# Fitting a nanobody to the HigB toxin

A histidine, whose ring can both pack against neighbours and form hydrogen bonds, sits beside the N terminus of Pseudomonas HigB, the mRNA-degrading endonuclease of the HigAB toxin-antitoxin module. The strands and helical turn around it formed the target site for a 116-residue nanobody. Every structure and effect described here was predicted, and none was measured.

Target sequence: MHLLGRDKLGPLKGRDKGLDKWIVSWVSEVIHASWNDSADLLAQFPKAQQIASGIFRFCVVTGNYMIEVRVAFPQRVALITTLITIEESNGH

Starting nanobody: EVQLQASGGGLVQAGGSLRLSCAASRSLLDFVVFGWYRQAPGKQRELVASIAIDGGTYYPDSVKGRFAISRDNAENTVYLQMNSLKPEDTAVYYCNTLGFRMQDFWGQGTQVTVSS

In silico complex, binder last:
């Protein structure tokens, strides 16, 4: 997939070595993925949540964050739109 | 809203080359990706090249090494250079782009016919 919007992951980098390794692995898996539909995405990432047509949230390894991604399967695009902090989402 | 105008199609002999152009009515930087698609009679539309806003490109194996996508941001134009053309490349070619809200925009098709 064309993985775009990776600058949105900036707040997660350098906080924890396990988190940094997870980010590198997740980015690599998405870039090398060839998803034709949501079933392919969810097969690779069973804990991902489909919020709406073409909108998915990936659980970050620590569980405190989710990565919201908009996916256009025909165009092979995965666009990172939002980094969700669980406490911030619950607070407002 | 964006209008896409595809041009440069025509008749060419096998082994020949063509360059397709996709002129956009807006800045290319307003969009996530530009792609060239083709559809032959009785077949599904297929992606043959794409270029993302970060400059990343994609080609399926059927055209890899023969086709090259490029863009000119100053001219708001995306190009498809098609080399070593084969009769199986005969199709209507379409330019497509994707907005940041995942809305897609299609240009009119341009016919490419490759004779043996």
């Amino acid at each position: 997939m064309h993985l775009l919007g990776r600058d949105k992951l900036g707040p997660l980098k350098g906080r924890d070595k396990g988190l940094d390794k997870w980010i590198v692995s997740w980015v690599s898996e998405v870039i090398h993925a060839s998803w034709n539909d949501s079933a392919d995405l969810l097969a690779q990432f069973p804990k991902a949540q489909q919020i709406a047509s073409g909108i998915f949230r990936f659980c970050v390894v620590t569980g405190n964050y989710m990565i919201e991604v908009r996916v256009a399967f025909p165009q092979r695009v995965a666009l990172i739109t939002t980094l969700i902090t669980i406490e911030e989402s619950n607070g407002h | 809203e964006v209008q896409l105008q595809a041009s440069g199609g025509g008749l060419v002999q096998a082994g020949g080359s063509l360059r397709l152009s996709c002129a956009a009515s807006r800045s290319l930087l307003d969009f996530v990706v530009f792609g060239w698609y083709r559809q032959a009679p009785g077949k599904q539309r297929e992606l043959v090249a794409s270029i993302a806003i970060d400059g990343g490109t994609y080609y399926p194996d059927s055209v890899k090494g023969r086709f090259a996508i490029s863009r000119d941001n100053a001219e708001n134009t995306v190009y498809l250079q098609m080399n070593s053309l084969k009769p199986e490349d005969t199709a209507v070619y379409y330019c497509n782009t994707l907005g940041f809200r995942m809305q897609d925009f299609w240009g009119q098709g341009t016919q490419v016919t490759v004779s043996s």

Numbering runs sequentially along each chain, not by an antibody scheme. Initially, the binder's CDR2 met target His2, Leu4 and Arg76, while CDR1 and CDR3 converged on target Gln75 and Val77. Each variant was compared with the baseline, the best design up to that point.

## 1. Position 52

Leucine went in place of Ala52, a CDR2 residue resting against target His2 and Leu4. Modelled with the target, this variant was seemingly a far weaker binder. No reliable pose emerged, perhaps because the space could not hold a bulkier side chain.

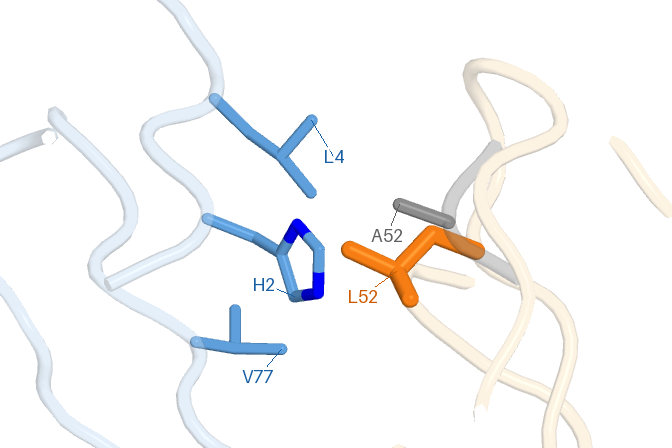
Leucine (orange) in place of Ala52 (gray), with target His2, Leu4 and Val77 (blue). Each close-up shows one of several predicted models, with close polar atoms joined by dashes; only those that persist from model to model count as bonds in the text.

## 2. Position 98

Methionine went in place of Leu98, which reached from CDR3 to target Ala72, Gln75 and Val77. Upon this substitution, the complex was predicted to form far less readily. Its geometry was uncertain, but hydrophobicity without leucine's branched shape was apparently insufficient.

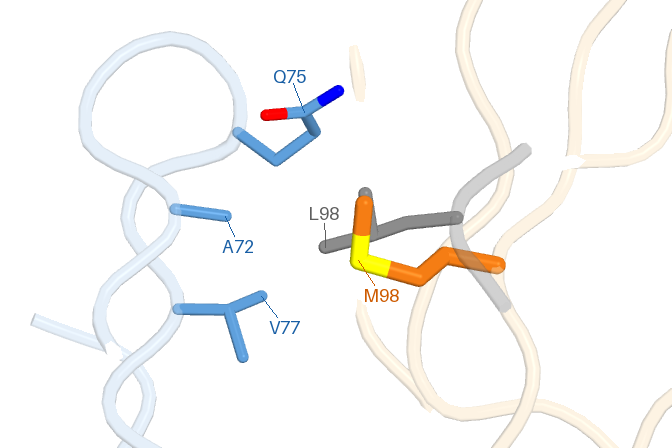
Methionine in place of Leu98, with target Ala72, Gln75 and Val77.

## 3. Position 98

Glutamine in place of Leu98 altered the same contact with target Ala72, Gln75 and Val77. With glutamine, the binder was expected to grip far worse. It could not be placed confidently, and a polar amide probably suited this largely nonpolar patch poorly.

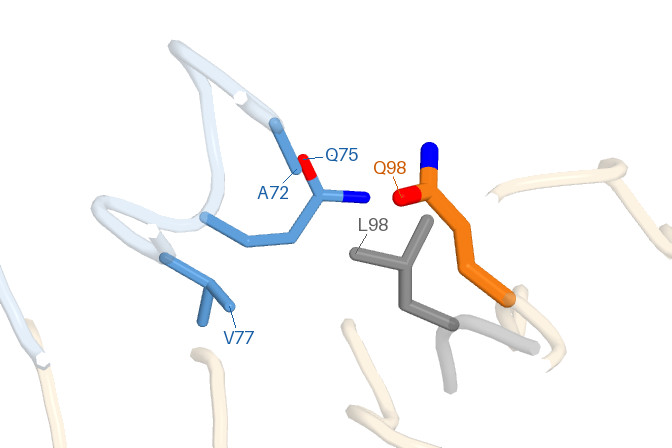
Glutamine in place of Leu98, with target Ala72, Gln75 and Val77.

## 4. Positions 33 and 96

This variant carried isoleucine in place of Val33 in CDR1 and threonine in place of Asn96 in CDR3. The valine had touched target Gln75 and Val77, and the asparagine had hydrogen-bonded to Gln75. The modelled variant appeared to bind more weakly.

Ile33 retained only Val77, and Thr96 made no lasting contact. Binder Ser50 also lost its bond to target His2, and binder Leu98 left Val77. Losing contacts with Gln75 may have mattered, though neither substitution was isolated.

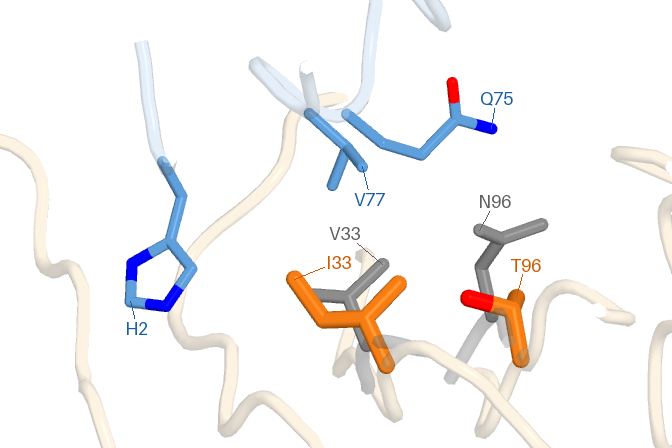
Isoleucine and threonine in place of Val33 and Asn96, with target His2, Gln75 and Val77.

## 5. Positions 33 and 100

Proline went in place of Val33, beside target Gln75 and Val77, and glutamine in place of CDR3's Phe100, which grazed target Leu79. Upon these substitutions, the computed complex formed much less readily. Proline may have distorted CDR1, but no dependable pose showed this, and either change could have contributed.

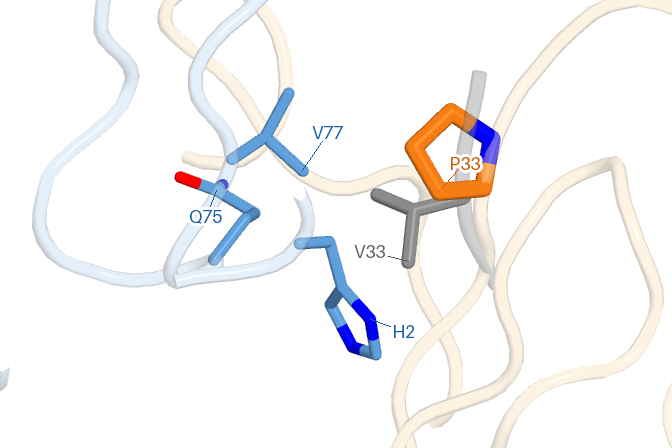
Proline in place of Val33, overlaid on the earlier design's pose, with target His2, Gln75 and Val77.

## 6. Position 50

Glycine went in place of Ser50, the CDR2 residue hydrogen-bonded to target His2. With glycine, the predicted grip was far worse. The pose was unresolved, and removing the hydroxyl or loosening the backbone could explain the result.

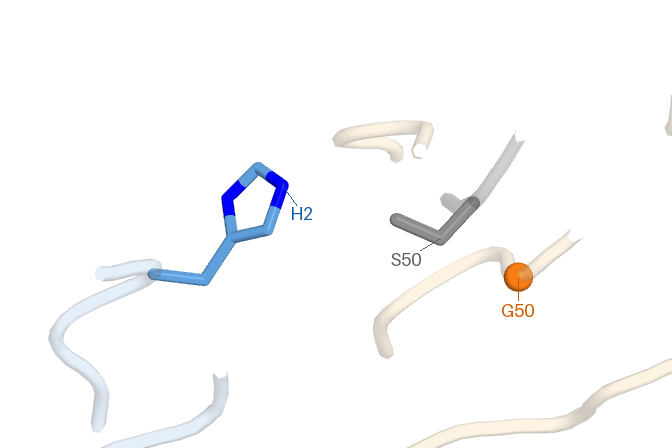
Glycine in place of Ser50, with target His2.

## 7. Position 58

Valine went in place of Tyr58, a CDR2 residue lying against target Arg76. In the model, this variant seemed a weaker binder. Val58 touched target His2 and Arg76, and the backbone of binder Gly56 bonded to His2. However, binder Leu47 left Arg76 and binder Met102 left target Leu79, possibly outweighing those gains.

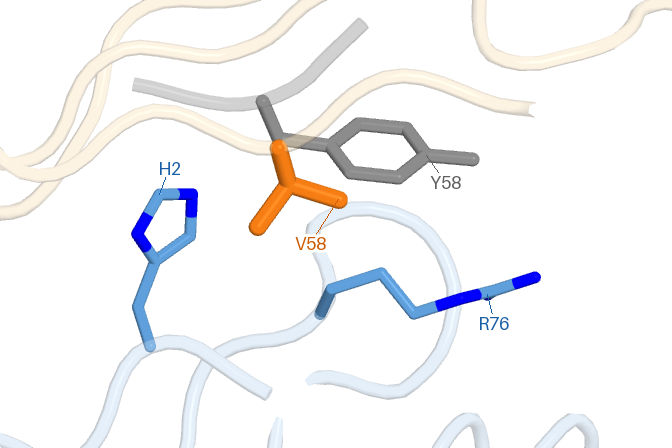
Valine in place of Tyr58, with target His2 and Arg76.

## 8. Position 58

Arginine in place of Tyr58 changed the same neighbour of target Arg76. Upon this substitution, the complex was expected to form far less readily. No trustworthy pose was found, although repulsion between the arginines was a plausible cause.

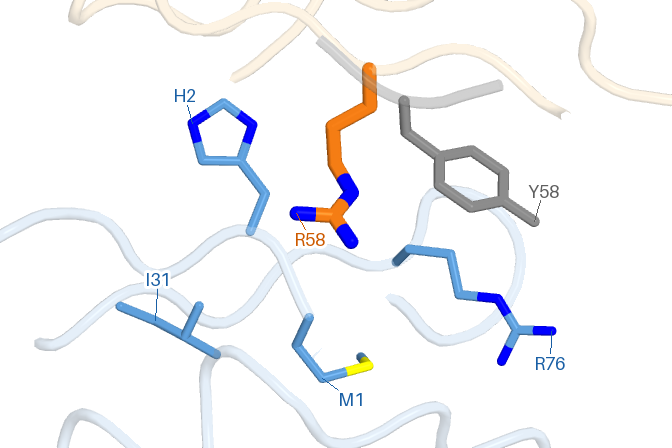
Arginine in place of Tyr58, with target Met1, His2, Ile31 and Arg76.

## 9. Position 102

Phenylalanine went in place of Met102, which leaned from CDR3 on target Arg70 and Leu79. With phenylalanine, the binder was predicted to grip better, and it became the baseline. The ring kept both contacts and added target Val71 and Ala72. This broader packing probably outweighed the loss of binder Asn96's bond to target Gln75.

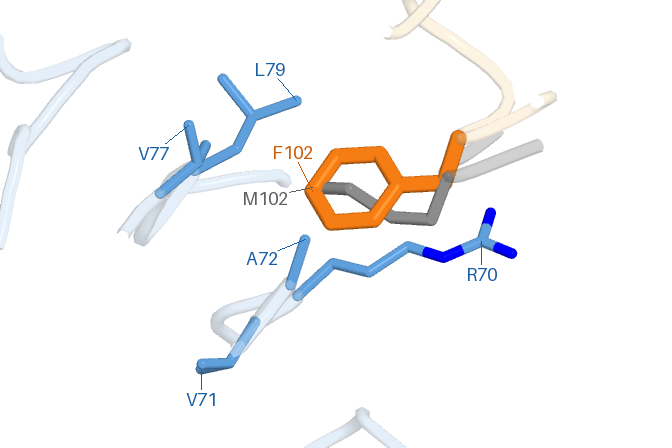
Phenylalanine in place of Met102, with target Arg70, Val71, Ala72, Val77 and Leu79.

## 10. Position 58

Leucine went in place of Tyr58, next to target Arg76. Modelled in the complex, this variant was seemingly a stronger binder and was carried forward. Leu58 reached target Met1, His2 and Arg76, suggesting a better fit than either tyrosine or the shorter valine.

Elsewhere in the binder, framework Tyr37 settled against target Pro74, and Asn96 regained its bond to target Gln75. Binder Val32 and Leu47 lost target Leu4 and Arg76, respectively.

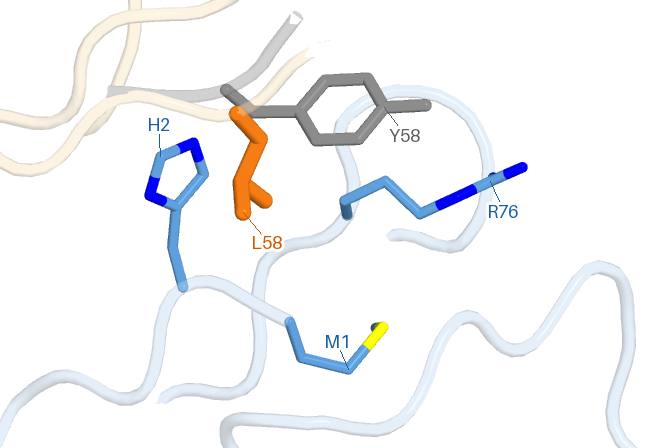
Leucine in place of Tyr58, with target Met1, His2 and Arg76.

## 11. Position 56

Proline went in place of Gly56, a CDR2 residue that brushed target His2. Upon this substitution, the computed complex formed less readily. Proline also only brushed His2, and binder Val32 regained target Leu4, so the contacts did not explain the decline.

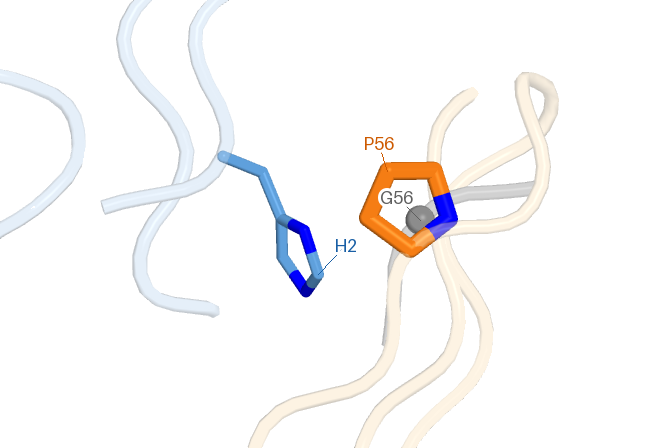
Proline in place of Gly56, with target His2.

## 12. Position 58

Arginine went in place of Leu58, which lay against target Met1, His2 and Arg76. With arginine, the modelled grip was far worse. Arg58 kept Met1 and His2 and hydrogen-bonded to target Ser34 and the backbones of target Ile31 and Ala33. It left Arg76, however, and binder Tyr37 lost its packing against target Pro74. The new bonds presumably could not repay the cost of placing a positive charge here.

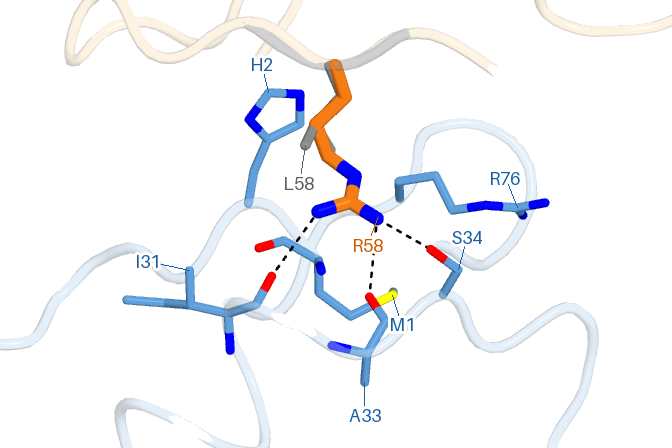
Arginine in place of Leu58, with target Met1, His2, Ile31, Ala33, Ser34 and Arg76.

## 13. Positions 33 and 50

Isoleucine went in place of Val33, which touched target Gln75 and Val77, and aspartate in place of Ser50, which bonded to target His2. This variant was computed to be a much weaker binder.

Both residues kept those contacts and added packing against His2. Binder Phe102 gained Val77 and binder Asp104 bonded to Gln75, but binder Tyr37, Leu58 and Leu98 lost packing against target Pro74, Met1 and Val77, respectively. Crowding or partial burial of aspartate's charge may have been responsible.

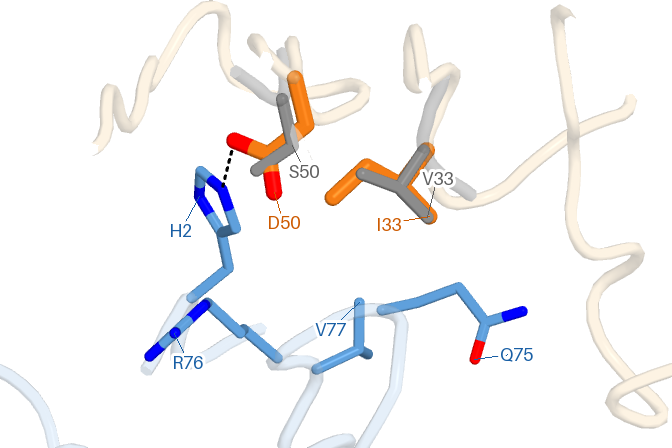
Isoleucine and aspartate in place of Val33 and Ser50, with target His2, Gln75, Arg76 and Val77.

## 14. Positions 32 and 103

Leucine went in place of CDR1's Val32, which touched target Val77, and arginine in place of CDR3's Gln103, which had no stable target contact. Upon these substitutions, the complex was predicted to form more readily, and both entered the baseline.

Leu32 exchanged Val77 for target Leu4 and Leu79, and binder Asp104 bonded to target Gln75. Arg103 found no lasting partner. Leucine's longer reach may have helped, but so might an indirect effect of arginine.

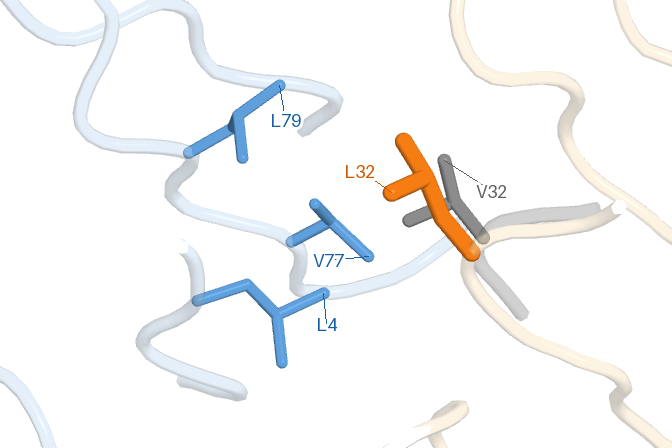
Leucine in place of Val32, with target Leu4, Val77 and Leu79.

## 15. Position 102

Glycine went in place of Phe102, which covered target Arg70, Val71, Ala72 and Leu79. With glycine, the binder was expected to grip far worse. Gly102 merely skimmed Arg70, and binder Ile53 lost target Leu4, supporting the inference that the ring supplied important packing.

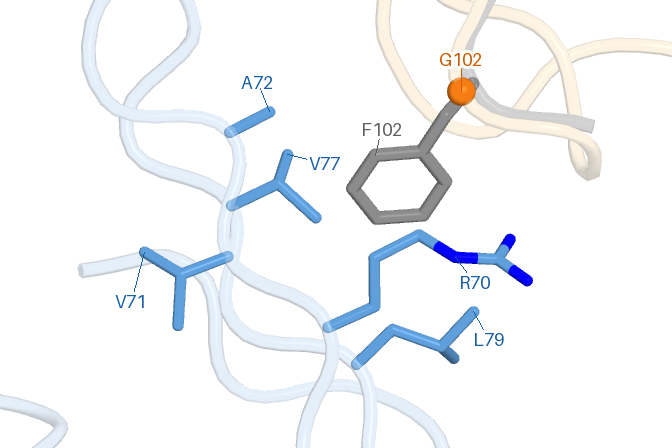
Glycine in place of Phe102, with target Arg70, Val71, Ala72, Val77 and Leu79.

## 16. Position 58

Histidine went in place of Leu58, the partner of target Met1, His2 and Arg76. The modelled variant was seemingly a weaker binder. His58 only grazed target His2 and Ser34, and binder Asp104 lost its bond to target Gln75. A flat, polar ring probably filled this space less well.

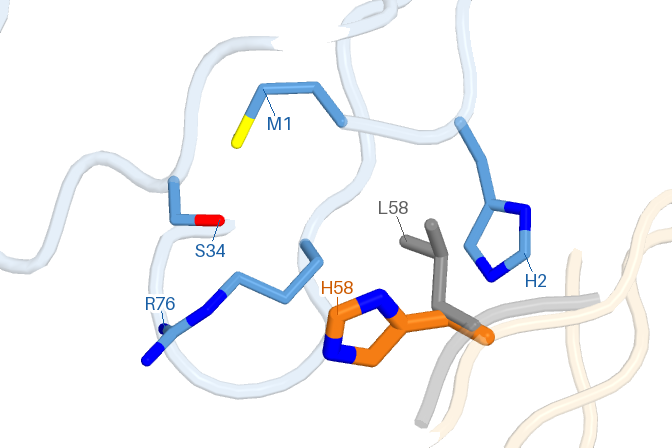
Histidine in place of Leu58, with target Met1, His2, Ser34 and Arg76.

## 17. Position 98

Asparagine went in place of Leu98, which contacted target Ala72, Gln75 and Val77. Upon this substitution, the predicted complex formed far less readily. Asn98 retained only Gln75, whose backbone gained a bond from binder Tyr37. Because asparagine roughly resembles leucine in shape, lost hydrophobic contact was the likely cause.

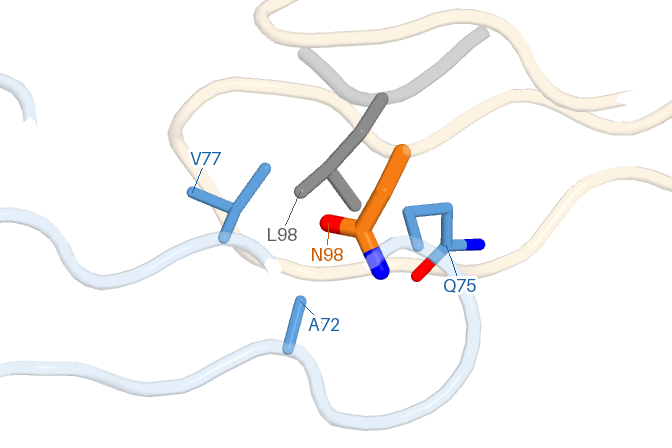
Asparagine in place of Leu98, with target Ala72, Gln75 and Val77.

## 18. Positions 54 and 58

In CDR2, tyrosine went in place of Asp54, against target Leu4, and isoleucine in place of Leu58, against target Met1, His2 and Arg76. With both, the computed grip was worse. Each position kept its partners, while binder Phe102 gained target Val77 and binder Ile53 lost Leu4. These contacts did not clearly explain the result or single out either substitution.

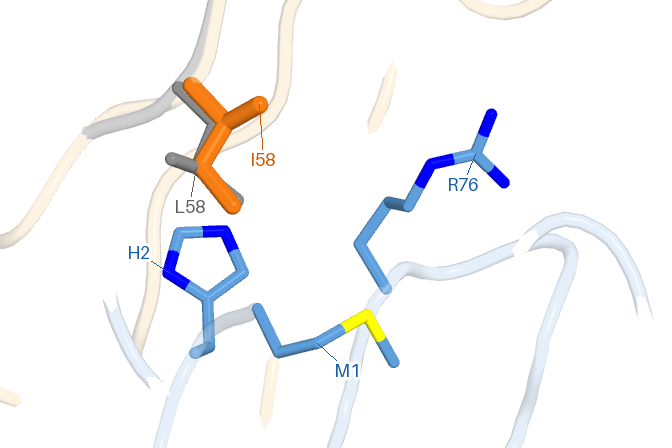
Isoleucine in place of Leu58, with target Met1, His2 and Arg76.

## What the predictions favored

The best design was variant 14, which differed from the start by Leu32, Leu58, Phe102 and Arg103. It was predicted to bind far better than the starting nanobody, with a confidently modelled interface.

Final nanobody: EVQLQASGGGLVQAGGSLRLSCAASRSLLDFLVFGWYRQAPGKQRELVASIAIDGGTLYPDSVKGRFAISRDNAENTVYLQMNSLKPEDTAVYYCNTLGFRFRDFWGQGTQVTVSS

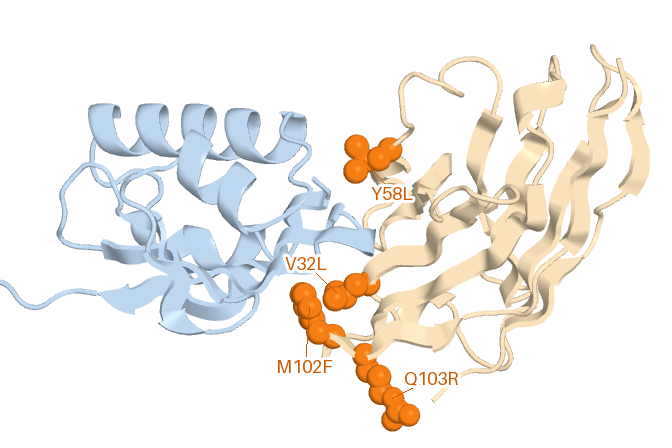
The final complex, with the target pale blue, the binder pale orange and side chains differing from the start as orange spheres.

The predictions favored closely fitted hydrophobic side chains on the binder: Phe102 across target Arg70, Val71, Ala72 and Leu79, Leu98 over target Ala72, Gln75 and Val77, and Leu58 against target Met1, His2 and Arg76. Binder Leu32, bridging target Leu4 and Leu79, was favored together with Arg103. Near target His2, the models preferred the binder's small Ser50 and Ala52. At the helical turn, binder Val33 lay against target Gln75, binder Asn96 and Asp104 hydrogen-bonded to it, and binder Tyr37 bonded to the backbone of target Pro74.

The binder substitutions most disfavored on their own were leucine at 52, glycine at 50 or 102, arginine at 58, and methionine or an amide at 98. Proline at 56 and valine or histidine at 58 also fared worse, as did every pair that changed Val33. Added hydrogen bonds did not rescue variants that gave up packing.